# Side-chain edits at a nanobody interface with a putative Se/S carrier protein

The starting design is a 118-residue nanobody modelled against a putative Se/S carrier protein-like domain-containing protein from Bacillales.

Target sequence: MDEELLIAFDSTQQALRAEMLLEYAGIEIDIFPTPKEITAGCAMSIQFFRGALGEVRKIVEEQSVEIRGIFREMEEGGYALIGEKEGLDE

Starting design: EVQLVESGGGLVQPGGSLTLSCAASGSISSFDVMAWYRQAPGKKRELVAGITRKGGTQYMDSVKGRFTISRDNAKNSVYLQMNSLRAEDTAVYYCAALRISRGVERYWGQGTLVTVSS

Structure prediction before any mutation:
């Protein structure tokens, strides 16, 4: 899976915390401007490859990082929230 | 567009302290994040501390309680107070500024060397 996913936040502080945790874990990420289609309180989002979704979810849960959600870009445009079960068996 | 200049690095013994300064050529009030990164020889650059526009701070676990990031918007400056220094803190320290609007603007300083050695 080479699809890119996006973590959005309501707090720039939490976005920065997530960047630190994911980089320290060796996960490839990039900073991405939060798309206008996503209702979030922070302009900073984190982009990562779907292959890392399980690791990302584990870190967010274990470290209690507050996020708006994890999103995928739809082919027709816009973004869809990814459910909690998606990516667990990947 | 915006230039960042670090100062304050040097040689210090374990347990010592240093204050790093980062002077910007323009206003820093518009940046979403001001941060310090470091890179030790042969290692990947890592984010050490960050401060948001509203003053929220974040630190990597190994420096919590020892390092303090602060900003002075009137002086267009960012600081990193480093206390209880350890040999593993030896690195080139970089000031960074991040502004997010329609795209991502990231600016880097030239770096200042910190060596912690007996």
């Amino acid at each position: 899976m080479d699809e890119e996913l996006l973590i959005a936040f309501d707090s720039t502080q939490q976005a920065l915390r997530a960047e630190m945790l994911l980089e320290y874990a060796g996960i490839e990420i990039d900073i991405f401007p939060t798309p206008k289609e996503i209702t979030a309180g922070c302009a900073m989002s984190i982009q990562f490859f779907r292959g890392a979704l399980g690791e990302v979810r584990k870190i967010v849960e274990e470290q209690s990082v507050e996020i708006r959600g994890i999103f995928r870009e739809m082919e027709e445009g816009g973004y869809a929230l990814i459910g909690e079960k998606e990516g667990l068996d990947e | 567009e915006v230039q960042l200049v670090e100062s304050g690095g040097g040689l210090v013994q374990p347990g010592g302290s240093l204050t790093l300064s980062c002077a910007a050529s323009g206003s820093i009030s518009s940046f979403d994040v001001m941060a310090w990164y470091r890179q030790a020889p042969g290692k990947k650059r890592e984010l050490v501390a960050g401060i948001t526009r509203k003053g929220g701070t974040q630190y990597m676990d190994s420096v919590k309680g020892r390092f303090t990031i602060s900003r002075d918007n009137a002086k267009n400056s960012v600081y990193l107070q480093m206390n209880s220094l350890r040999a593993e803190d030896t690195a080139v320290y970089y000031c960074a500024a991040l502004r997010i609007s329609r795209g991502v603007e990231r600016y880097w300083g030239q770096g200042t060397l910190v060596t912690v050695s007996s």

Numbering is sequential along each chain and follows no antibody scheme. Residues belong to the binder unless labelled as the target's.

The nanobody covers a helix and an adjoining nonpolar patch. Along the helix, V33 in CDR1 rests on target L16, while framework residues Y37 and L47 respectively hydrogen-bond to target E19 and meet target M20. In CDR2, T52 lies against target T12 and Q13, T57 makes a backbone hydrogen bond to target Q13, and Q58 spans target Q13, L16, R17 and M20. CDR3 residues L98, I100 and V104 cover the patch, formed by target strand residues I31, P33 and M44 and loop residue A43.

All structures and binding effects here are computed estimates that await experimental confirmation. Each trial is compared with the baseline, the best design up to that point.

## Trial 1: Y59R+I100L

Carrying Y59R+I100L, the modelled complex appears less stable than the baseline. Y59 in CDR2 originally grazes target M20, and I100 sits against target P33, A43 and M44. Leucine's different branching may fit that patch poorly, but the variant cannot be placed reliably, and the added charge could also contribute.

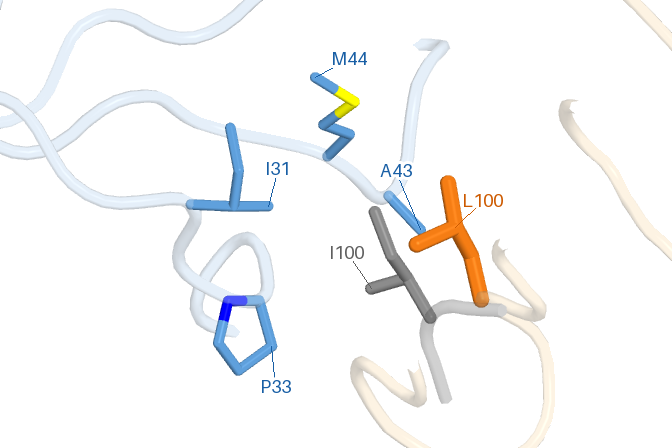
I100L beside target I31, P33, A43 and M44, with the old side chain gray, the new one orange and target residues blue. Dashes in these pictures mark polar contacts in a single prediction; a bond that most other predictions lack is treated as absent in the text.

## Trial 2: V33S+V104Y

Carrying V33S+V104Y, the nanobody is predicted to bind far worse than the baseline. Serine offers target L16 less nonpolar surface, and tyrosine may be too bulky where V104 meets target I31 and P33. Neither explanation can be checked, because the variant's position is uncertain.

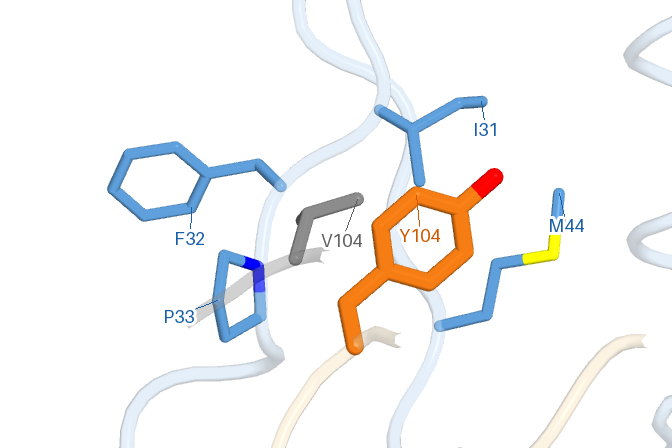
V104Y with target I31, F32, P33 and M44.

## Trial 3: R102L+R106F

R102L+R106F is expected to weaken binding greatly. These CDR3 arginines only skim the surface, R102 at target P33 and R106 at target E19 and I31. Removing two positive charges may reduce attraction to this acidic target, although no dependable binding geometry emerges. The starting design remains the baseline.

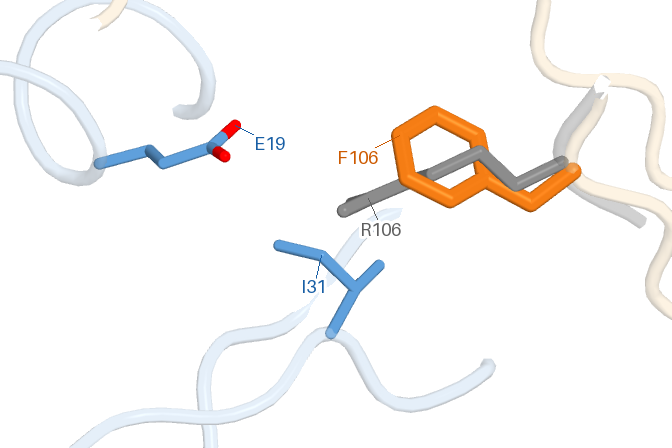
R106F laid onto the earlier design's pose, with target E19 and I31.

## Trial 4: D32N+Q58E

With D32N+Q58E, the binder is predicted to grip the target far better. E58 keeps the packing against target Q13, L16 and R17, gives up that against target M20, and gains a hydrogen bond to target Q13. Its negative charge may also complement target R17. In CDR1, N32 brushes target T12 as D32 does, and now target A43 too. The hydrogen bond is a plausible cause, but the edits are not separated. Both are carried forward.

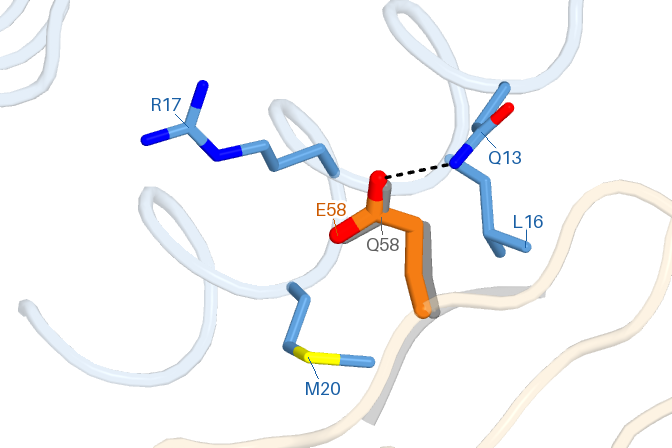
Q58E with target Q13, L16, R17 and M20.

## Trial 5: L98Y+V104I

The L98Y+V104I mutant is expected to bind far less avidly than the baseline. Y98 loses leucine's packing against target M44 and makes only glancing contact with target E19 and I31. I104 keeps valine's current partners, target I31, F32 and P33, while E58 picks up target M20. Uncovering the methionine may be costly, as may extra bulk at position 104.

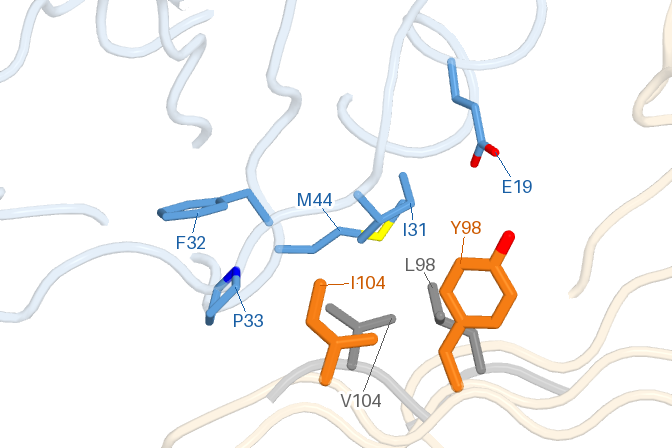
L98Y+V104I with target E19, I31, F32, P33 and M44.

## Trial 6: Y59L+R102F

Carrying Y59L+R102F, the modelled complex appears about as stable as the baseline. Before and after, position 59 only grazes target M20 and position 102 only grazes target P33. Such peripheral sites seem to gain little from these hydrophobic replacements, and neither edit is kept.

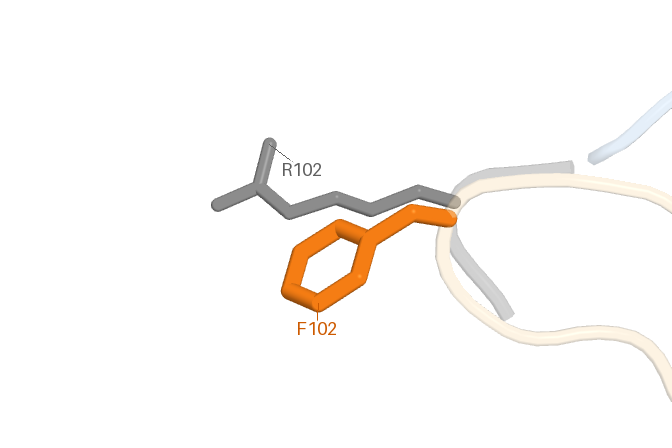
R102F, with no target residue near enough to be drawn.

## Trial 7: G50R+E58Y

Carrying G50R+E58Y, the nanobody is computed to bind far worse than the baseline. G50 in CDR2 lies just within reach of target L16, where a long, charged arginine may find no room. Tyrosine removes the carboxylate that hydrogen-bonds to target Q13. The new contacts cannot be assigned with confidence.

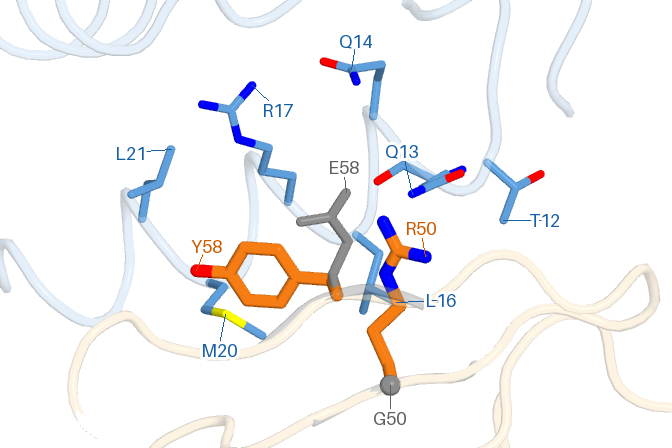
G50R+E58Y laid onto the earlier design's pose, with target residues including Q13, L16, R17 and M20.

## Trial 8: E58Y+R102G

E58Y+R102G is expected to weaken binding sharply. An aromatic ring again replaces the glutamate facing target Q13 and R17, while glycine removes a charge near target P33 and may loosen CDR3. No reliable placement is found, but the repeated loss casts suspicion on E58Y.

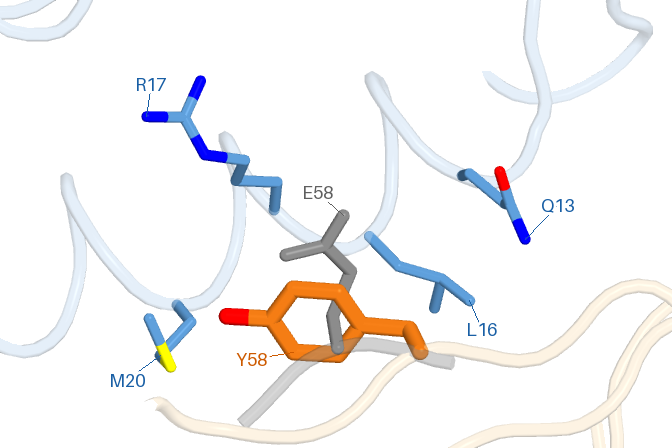
E58Y with target Q13, L16, R17 and M20.

## Trial 9: G56S+E58M

With G56S+E58M, the predicted grip on the target is far worse. Methionine is flexible but cannot reproduce glutamate's charge or hydrogen bonding. G56, in faint contact with target Q13, may allow a CDR2 backbone shape that serine disfavors. The variant's orientation is unresolved, and the baseline is still the D32N+Q58E design.

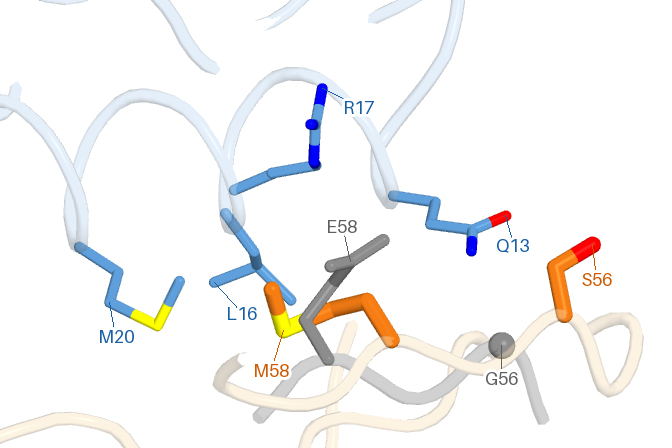
G56S+E58M with target Q13, L16, R17 and M20.

## Trial 10: K54D+I100V

The K54D+I100V mutant is predicted to bind more avidly than the baseline. Position 54 in CDR2 makes no persistent contact as either residue. V100, one carbon smaller, still covers target P33, A43 and M44, and V33 now also reaches target M44. Valine may let the loops settle closer, though an indirect effect of the charge reversal is possible. Both edits join the baseline.

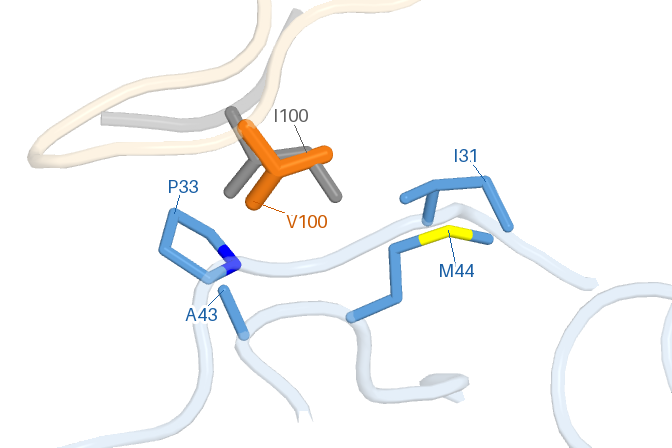
I100V with target I31, P33, A43 and M44.

## Trial 11: F31L+V100I

Carrying F31L+V100I, the modelled complex appears far less stable than the baseline. I100 retains target P33, A43 and M44, but V33 loses target M44. Neither residue at position 31 consistently meets the target, so any contribution from F31L is presumably indirect, perhaps through the shape of CDR1.

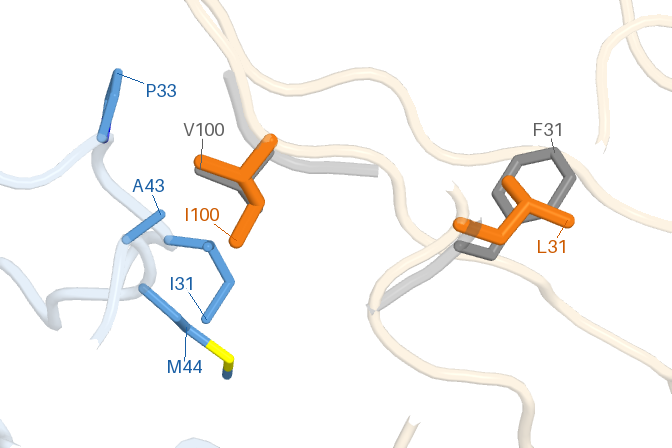
F31L+V100I with target I31, P33, A43 and M44.

## Trial 12: V33L+V100I

Carrying V33L+V100I, the nanobody is predicted to bind worse than the baseline. L33 stays against target L16 but lacks valine's contact with target M44, while position 100 keeps its partners. Either edit could be responsible, since that contact also disappears in trial 11 with V33 intact.

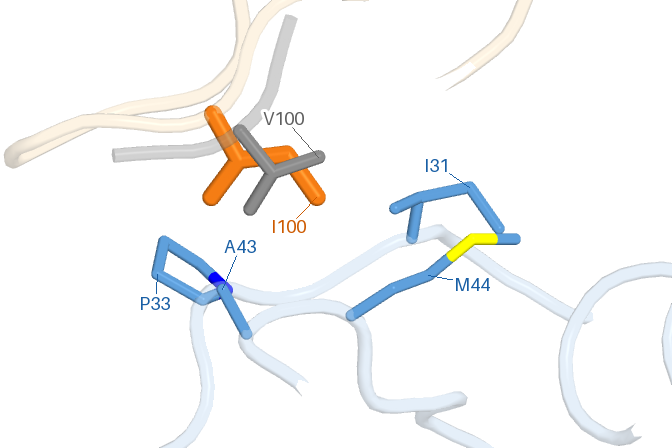
V100I with target I31, P33, A43 and M44.

## Trial 13: V33I+T57D

V33I+T57D is expected to leave binding essentially as it is. Isoleucine, β-branched like valine, preserves packing against target L16 and M44 and adds target T12. D57 keeps the backbone hydrogen bond to target Q13, which apparently does not require threonine. The baseline is unchanged.

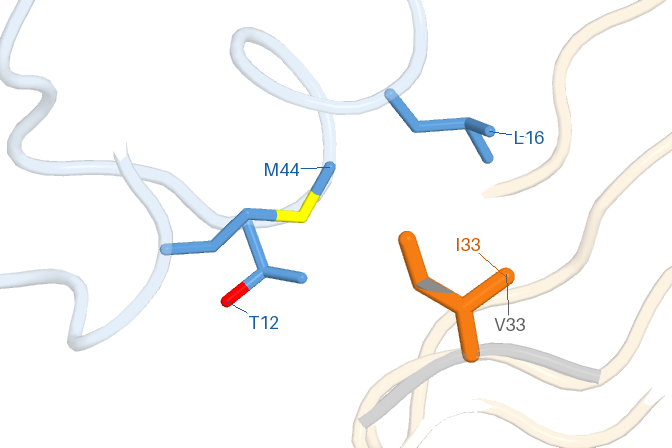
V33I with target T12, L16 and M44.

## Trial 14: V100I+G103T

With V100I+G103T, the computed grip on the target is about the same. I100 covers the same patch as valine, and T103 in CDR3, like glycine, only brushes target P33. V33 again loses target M44, so that loss need not carry a net penalty. Threonine might compensate, but the contacts do not show how. Neither edit is adopted.

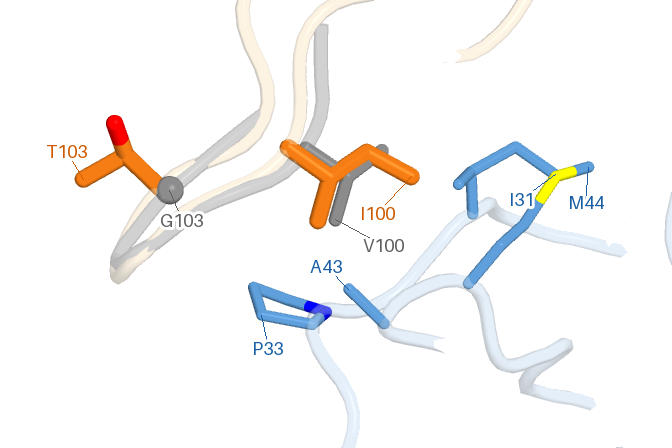
V100I+G103T with target I31, P33, A43 and M44.

## Trial 15: V33L+V104I

The V33L+V104I mutant is expected to bind much less avidly than the baseline. L33 keeps target L16 but loses target M44, and I104 still meets target I31, F32 and P33. A salt bridge that the current baseline forms between R106 and target E19 also disappears. The larger side chains may shift CDR3 enough to break it.

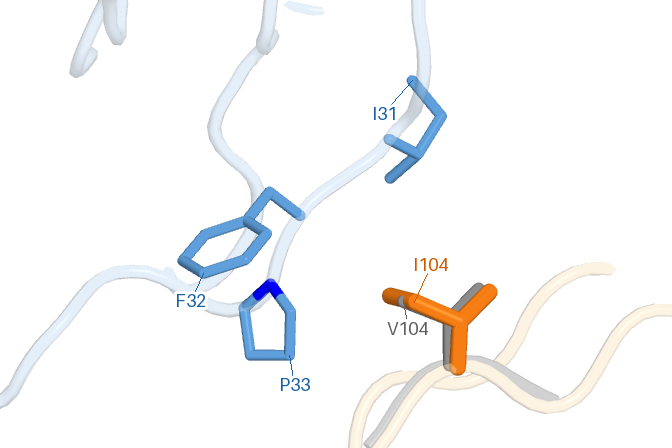
V104I with target I31, F32 and P33.

## Trial 16: E58Q+V100I

Carrying E58Q+V100I, the modelled complex appears less stable than the baseline. Q58 still lies against target Q13, L16 and R17 but lacks the hydrogen bond. I100 keeps valine's partners, while V33 loses target M44. The result is consistent with a preference for glutamate, without isolating it, and the baseline stands.

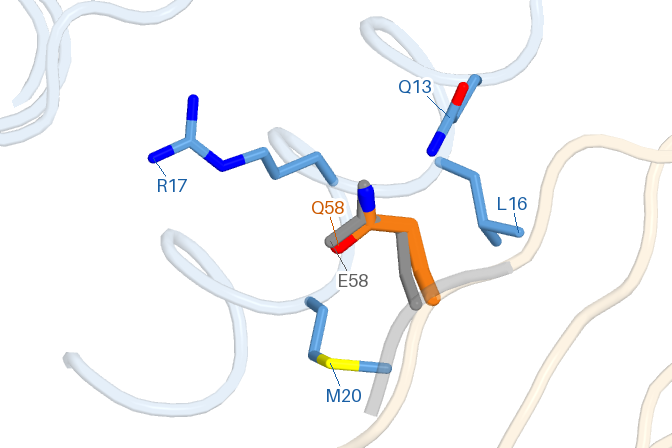
E58Q with target Q13, L16, R17 and M20.

## Final design: D32N+K54D+Q58E+I100V

The best design comes from trial 10. It is predicted to bind far better than the start, with moderate confidence in the modelled interface.

Final sequence: EVQLVESGGGLVQPGGSLTLSCAASGSISSFNVMAWYRQAPGKKRELVAGITRDGGTEYMDSVKGRFTISRDNAKNSVYLQMNSLRAEDTAVYYCAALRVSRGVERYWGQGTLVTVSS

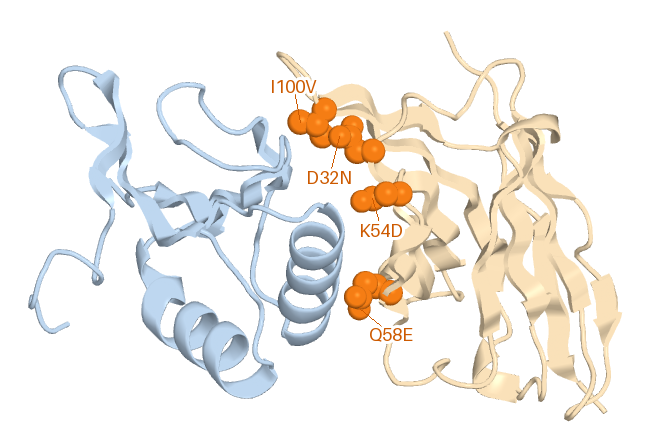
The whole final complex, with the target pale blue, the binder pale orange and the side chains changed by D32N+K54D+Q58E+I100V as orange spheres.

## What the predictions favor

Because edits come in pairs, preferences at single positions are inferences. Against the helix, the predictions favor glutamate at position 58, hydrogen-bonded to target Q13 and beside target R17. T52 and the backbone bond at position 57 also engage target Q13. Y37 and R106 give target E19 a hydrogen bond and a salt bridge, with L47 packed against target E19 and M20.

Against the nonpolar surfaces, they favor compact aliphatic side chains: valine or isoleucine at 33 for target L16 and M44, leucine at 98 for target M44, valine at 100 for target P33, A43 and M44, and valine at 104 for target I31, F32 and P33. Isoleucine at 100 is tolerated alongside G103T, and positions 57, 59 and 102 also accept some change.

The edits to avoid, each associated with weaker predicted binding, include uncharged residues at 58, serine or leucine at 33, arginine at 50, larger side chains at 98 or 104, F31L and R106F.